Q: What is the target, and where does the binder sit?

A: It is a SET domain-containing protein-lysine N-methyltransferase. The site spans a highly charged helix and a loop mixing acidic and aromatic residues. Structures and outcomes alike are computed, not measured, reflecting how a prediction model rates each variant's interface.

Q: The target sequence is: MVKLRIERSRIHGSGVFADEDIPKGTKVIEYVGEKITKEEGAKREEEQMKKAKHGEGTVYIFELDDKWDIDGDVPYNDARFINHSCDPNCEVEIKDGHIWIIALRDIKKGEELSYDYGFDLEFYQQFPCRCGSPKCVGFIVGQEHWDKLPKLKR

The starting 94-residue minibinder is: QAVATVRIEALDPDDPAERIAAIRAAVAERLAEVGRIPLSVEDNAEPIGPRSLRISLRAEDGEPYYAVLRREGYGRDARGRRVMRFEVYVFEEN

Structure prediction before any mutation:
């Protein structure tokens, strides 16, 4: 098991930090939770967003495969605290019934873990990003959409 | 429980506002095809997740419904135009 710490983040709320050096390609932590149907996942996703708009948590629903979602709003899922970054050090891999957070590069002890949340373009202005990266586009929006953003001041 | 589950294709323009309009139009068209509960698409849409959004719906009698749309991916339609594909779950507002 990779050594991790949950602490207050400079990005947003709580964050997950490396408590040892982590080599590139390491499966750092699995995103785990309650296995639910797609229909139940859709309903819970909407309910969780309502709470998040009142400052209570976020949306913790991950699509696992064609049949199932994972509801990560459980006390044993520390991965739910991993924040978004425009220059992340991790990526998400969903394969063979597992959701893995994988190191994209070598991560030094003390670094905060992050991945690209992959938010869609439609509402990007509602989700400001404060990750602090020089590459930051100012919004939590998937990198696949960056070429479609209006030109921004650098 | 969802009162309907359908799939849609919506044109995938670059402009965020045009994407929302395309999605709403595709939902309206698909619900009209299904025809079981006459539902109109209201002029709002809200994000719920990285590839998910909520759209308000209204029945003829004024009862509120909503759709949760989950983007399944992208593709091209029969004419080669880029499309977004969604699975759509329709719920009663309670």

What happens in the first step, binder Tyr89 to Lys?

A: Tyr89, on strand 6, rests against target Lys38, Glu39 and Ala42. The variant is expected to be a far weaker binder than the start. It cannot be placed reliably, which suggests the ring helps seat the binder on that helix.

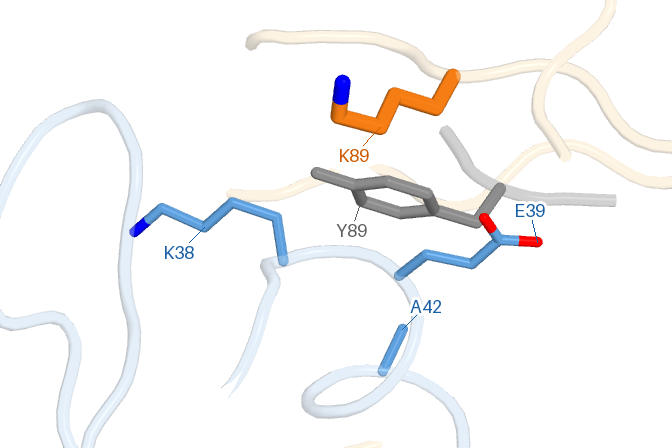
Tyr89 to Lys, with the old side chain gray, the new one orange, and target Lys38, Glu39 and Ala42 blue. Only one of the repeated predictions is pictured each time, with dashes for its possible hydrogen bonds; the description keeps to bonds found in a majority of the models.

Q: What about Glu72 to Lys, on binder strand 5?

A: Glu72 has no lasting partner on the target. The modelled interface improves greatly, and this becomes the current lead. Lys72 forms a salt bridge with target Glu63, which probably outweighs its proximity to target Lys38. Binder Arg71 also gains a bridge to target Glu122.

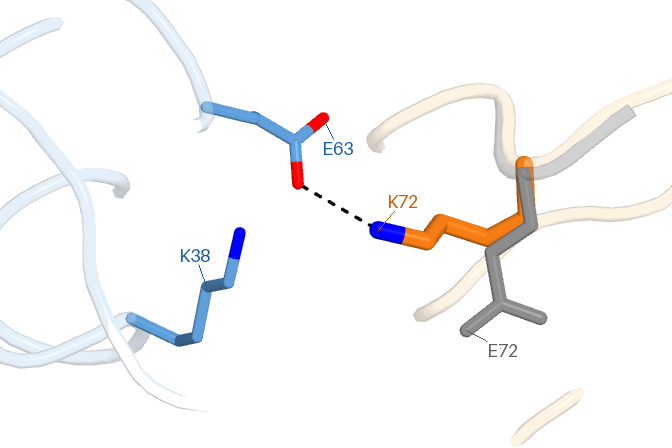
Glu72 to Lys, with target Lys38 and Glu63.

Q: Building on that, what does Tyr74 to Arg do?

A: Tyr74, on the same strand, hydrogen-bonds to target Asp120 in the current lead. The mutation underperforms in silico and is dropped. Arginine only grazes target Glu144 and His145, and binder Arg19 loses its bridge to Asp120, so a looser hold on that aspartate may be responsible.

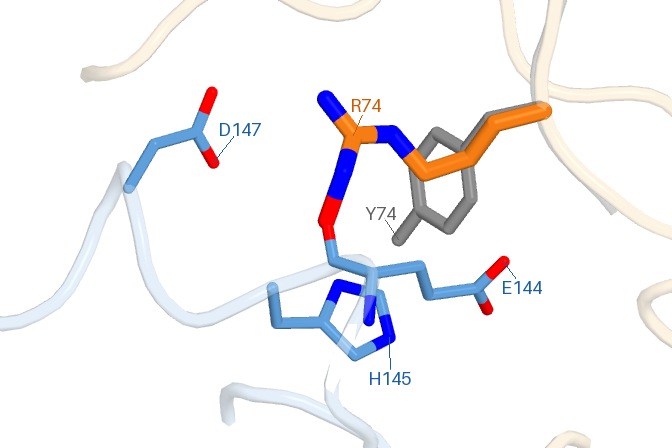
Tyr74 to Arg, overlaid in the new pose, with target Glu144, His145 and Asp147.

Q: And Arg19 to His, in binder helix 1?

A: Arg19 bridges target Asp120 and Glu122, leans on Leu121 and lies near Lys148. The modelled interface deteriorates. Histidine hydrogen-bonds to Glu122 and Lys148 but, being shorter and mostly neutral, apparently cannot replace the salt bridges.

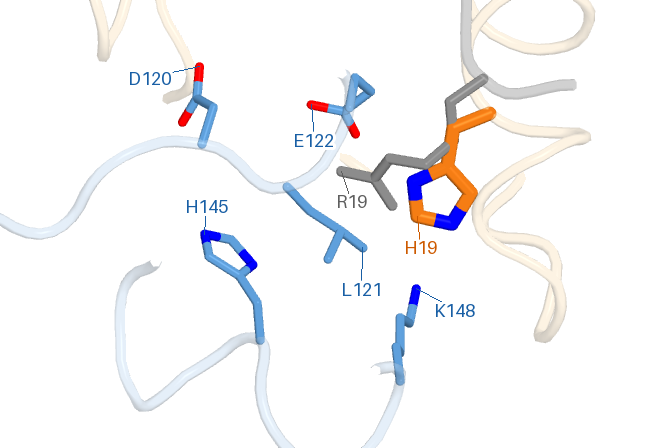
Arg19 to His, with target Asp120, Leu121, Glu122 and Lys148.

Q: How does its neighbour fare, with Ile20 to Val?

A: Ile20 sits against target Glu122 and Phe123. Predicted binding is essentially unchanged, and the current lead keeps isoleucine. Valine reaches both partners, so the extra carbon seems dispensable.

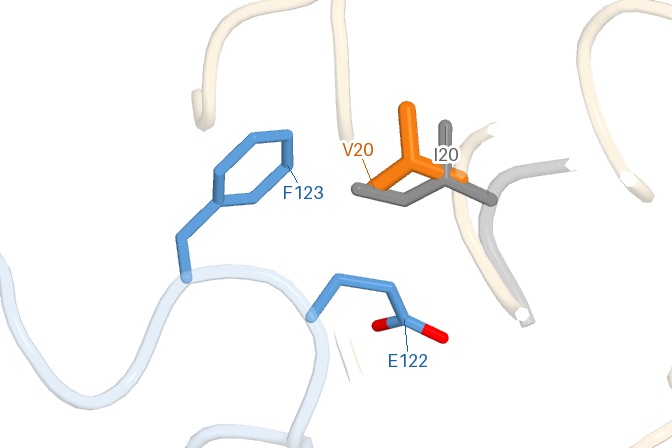
Ile20 to Val, with target Glu122 and Phe123.

Q: Back on strand 6, what comes of Tyr89 to Gln?

A: The tyrosine still covers target Lys38, Glu39 and Ala42. This variant underperforms badly in silico and has no dependable placement. With both a charged and a neutral replacement faring poorly, the broad aromatic surface is probably what matters.

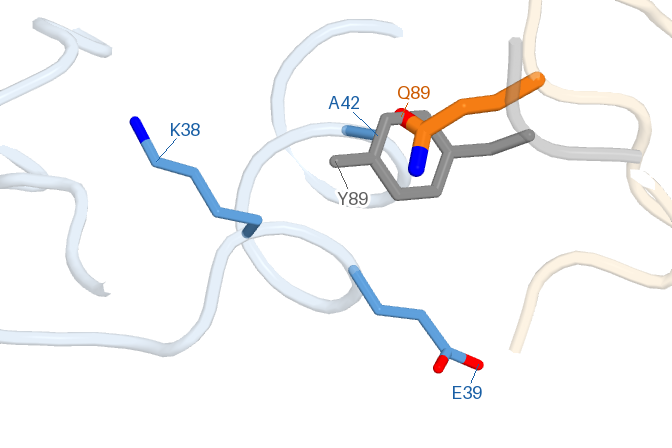
Tyr89 to Gln, overlaid in the earlier pose, with target Lys38, Glu39 and Ala42.

Q: What does Arg19 to Asn give?

A: It removes the arginine paired with target Asp120 and Glu122, and a weaker binder is expected. Asparagine hydrogen-bonds to Glu122 but likely lacks the reach and charge to hold both acids.

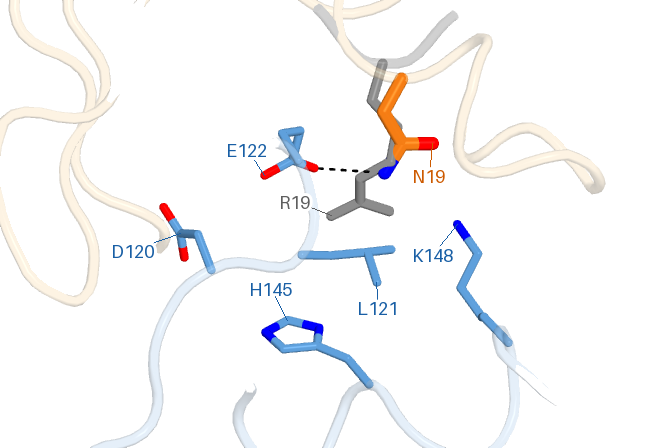
Arg19 to Asn, with target Asp120, Leu121, Glu122 and Lys148.

Q: And Tyr66 to Asp, on binder strand 5?

A: Tyr66 lies against target Glu46. The modelled interface worsens relative to the current lead. Aspartate finds no steady partner and the binder shifts, plausibly because packing is lost and an acid suits this acidic patch poorly.

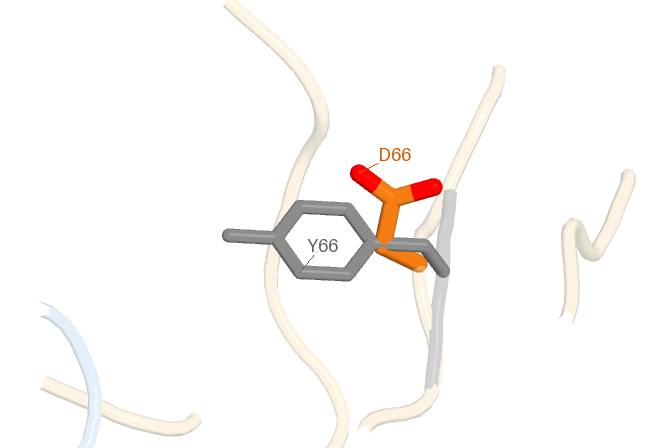
Tyr66 to Asp, with the old binder laid onto the new pose.

Q: What about the binder's own Glu46 to Ile?

A: This strand 3 residue forms a salt bridge with target Lys53. The variant underperforms in silico. Isoleucine merely brushes target Glu46 and Phe123, apparently too little to repay the lost charge pair.

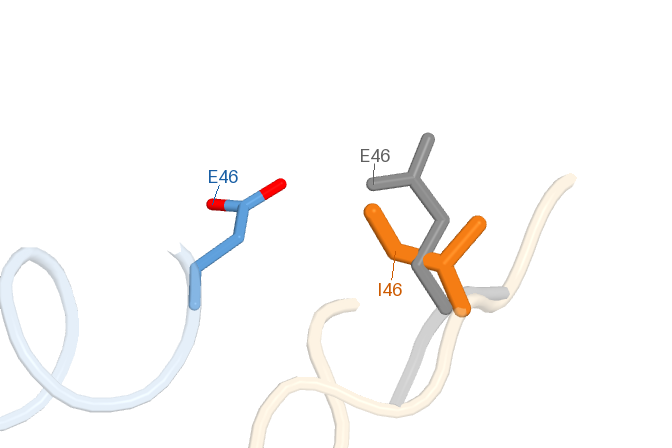
Binder Glu46 to Ile, overlaid in the new pose, with target Glu46.

Q: How does Phe91 to Pro turn out?

A: Phe91, on binder strand 6, presses against target Glu39, Ala42 and Lys43. The modelled interface deteriorates sharply. Proline makes no lasting contact, and binder Ala2 lets go of target Glu39. Losing the aromatic ring probably hurts, and proline, lacking a backbone NH, may also disturb the strand.

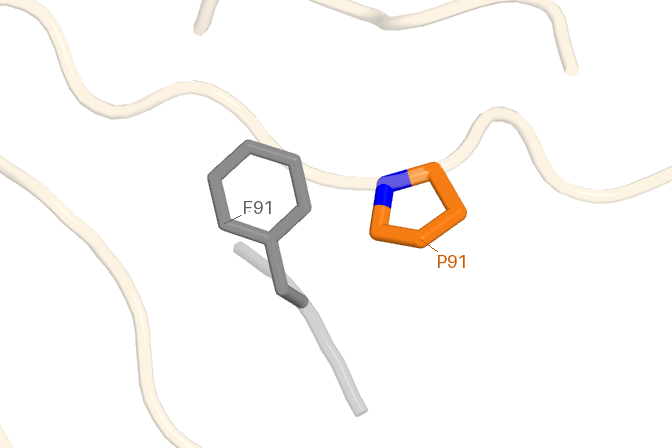
Phe91 to Pro, with the old binder laid onto the new pose.

Q: What happens with Pro50 to Ile, in a binder loop?

A: Pro50 touches target Phe119 and shares a backbone hydrogen bond with Asp120. The variant is expected to bind more weakly. Isoleucine keeps both contacts and adds target Val59, so the local picture does not explain this, though binder Ile48 does lose target Glu45.

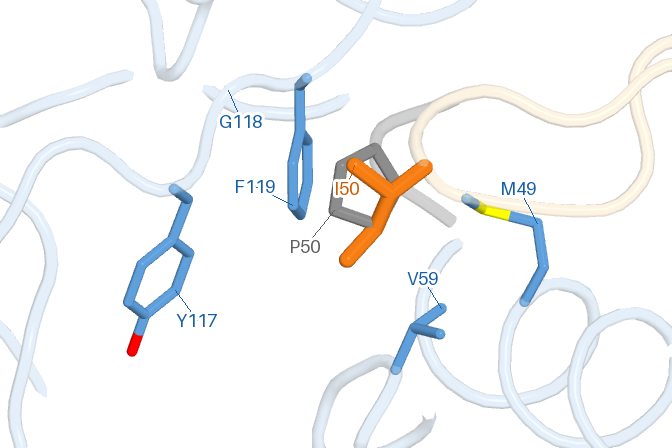
Pro50 to Ile, with target Val59, Tyr117 and Phe119.

Q: And Tyr74 to Thr?

A: This replaces the binder tyrosine that hydrogen-bonds to target Asp120. It underperforms the current lead in silico. Threonine only skims target Glu144, and as with arginine here, the missing hydrogen bond may contribute.

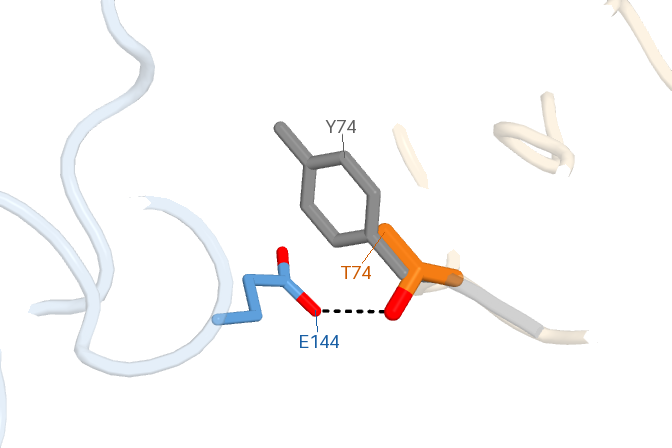
Tyr74 to Thr, overlaid in the new pose, with target Glu144.

Q: What does Gln1 to Met do at the binder's N-terminus?

A: Gln1 makes only glancing contact with target Glu39 and Lys43. The modelled interface deteriorates. Methionine scarcely reaches Glu39, the binder shifts, and its Ala2 loses a backbone hydrogen bond to that glutamate. Why so peripheral a change moves the binder is unclear.

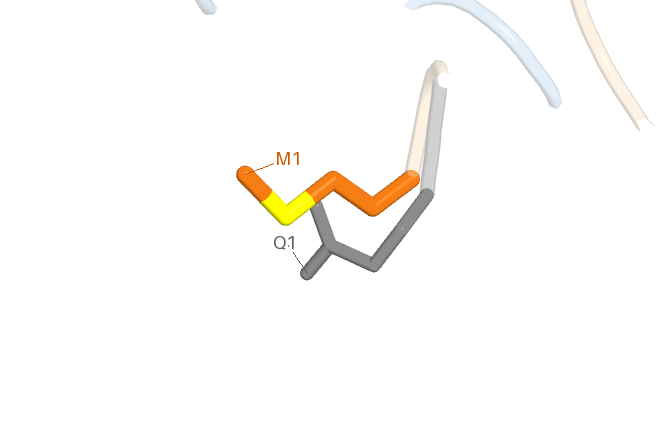
Gln1 to Met, with the old binder laid onto the new pose.

Q: What about Arg19 to Asp?

A: That reverses the charge facing target Asp120 and Glu122. A much weaker binder is predicted. Aspartate pairs with target Lys148 but sits close to Glu122, and that repulsion may explain why it fares worse than histidine or asparagine.

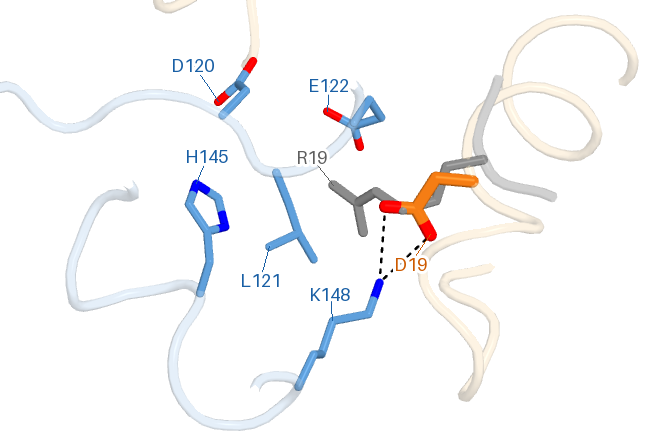
Arg19 to Asp, with target Asp120, Leu121, Glu122 and Lys148.

Q: How does Pro50 to Arg fare?

A: The binder's proline meets target Phe119 and the backbone of Asp120. The mutation outperforms in silico and joins Lys72 in the current lead. Arginine keeps those contacts, lies along target Phe62 and Tyr117, and hydrogen-bonds to Tyr115. Its length and flat, charged tip probably suit this aromatic cluster better than isoleucine does. The gain comes despite binder Arg19 and Tyr74 losing their links to Asp120.

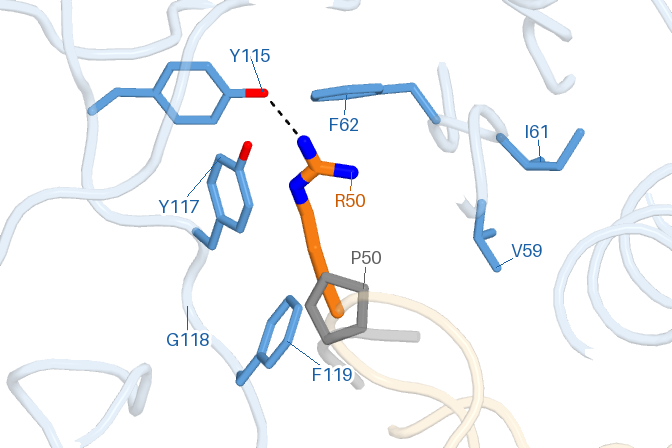
Pro50 to Arg, with target Phe62, Tyr115, Tyr117 and Phe119.

Q: And Met84 to Arg, on binder strand 6?

A: Met84 hardly reaches target Glu122. The modelled interface improves, so this mutation is carried forward too. Arg84 bridges target Asp120 and Glu122, and binder Arg19 regains Asp120. This acidic stretch seems able to use another positive partner.

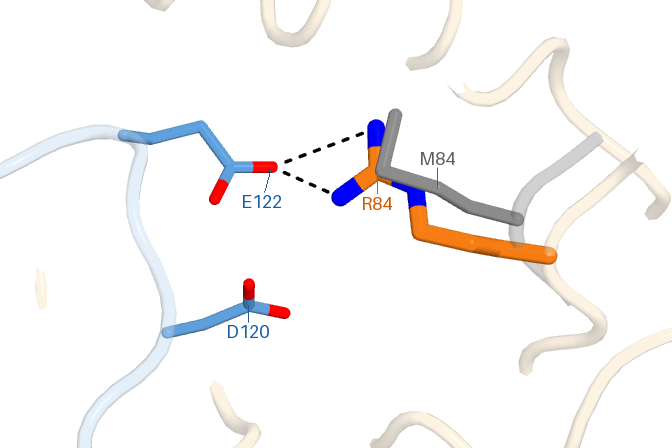
Met84 to Arg, with target Asp120 and Glu122.

Q: What comes of Pro47 to Val, on binder strand 3?

A: Pro47 nestles against target Phe123, Gln126 and Phe127. The variant is expected to be a weaker binder than the current lead. Valine keeps both phenylalanines but loses Gln126, while binder Arg19 and Arg84 lose target Asp120. Proline's compact ring may help align the wider interface.

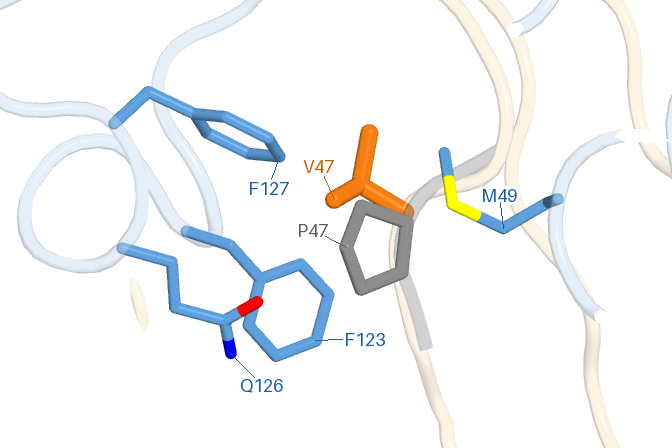
Pro47 to Val, with target Phe123, Gln126 and Phe127.

Q: And binder Glu46 to Arg?

A: The glutamate still pairs with target Lys53. This step underperforms in silico. Arginine bridges to target Glu46 instead but puts positive charge beside Lys53, and binder Arg54 and Val68 lose their packing against target Glu46. Together with the isoleucine result, this suggests the original charge pair matters.

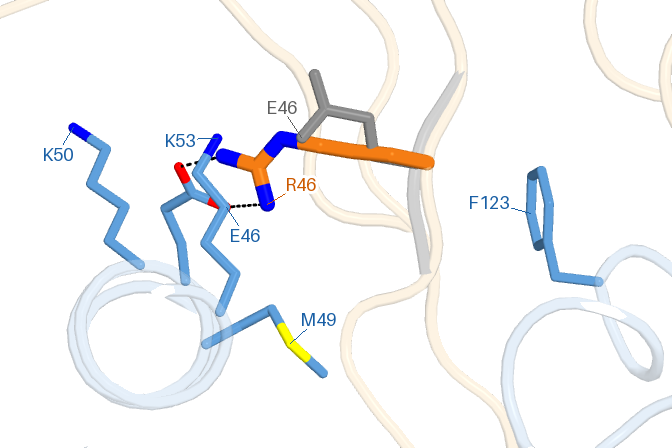
Binder Glu46 to Arg, with target Glu46, Lys50 and Lys53.

Q: Which design is best overall?

A: It combines Glu72 to Lys, Pro50 to Arg and Met84 to Arg. Its interface is confidently modelled, and it is expected to bind far more strongly than the start.

Its sequence is: QAVATVRIEALDPDDPAERIAAIRAAVAERLAEVGRIPLSVEDNAEPIGRRSLRISLRAEDGEPYYAVLRRKGYGRDARGRRVRRFEVYVFEEN

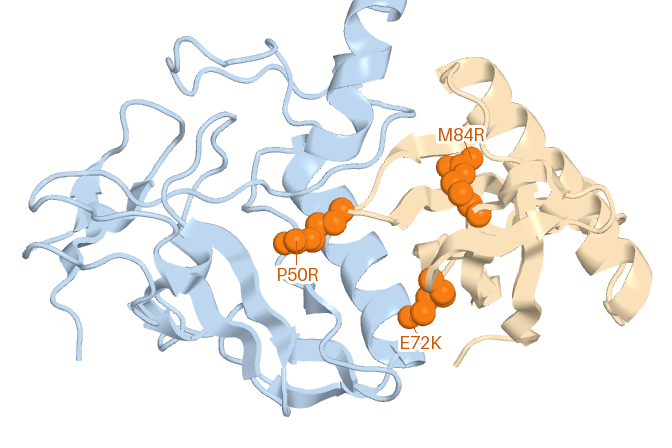
The final complex, with the target pale blue, the binder pale orange and the changed side chains as orange spheres.

Q: So what does this target want from a binder?

A: The predictions favor well-placed positive charge: lysine at binder position 72 for target Glu63, and arginines at 19 and 84 for target Asp120 and Glu122. They also favor arginine at 50, reaching the target's aromatic cluster while keeping the backbone hydrogen bond. Charge has to match locally, since binder position 46 does best as glutamate, opposite target Lys53.

Against the target helix, they favor aromatic rings, especially binder Tyr89 and Phe91, along with Tyr66. Binder Pro47, Tyr74 and Gln1 are preferred to the replacements tried, while position 20 accepts isoleucine or valine. They disfavor trading those rings for lysine, arginine or smaller polar residues, putting proline at 91, and shortening Arg19, above all to an acid.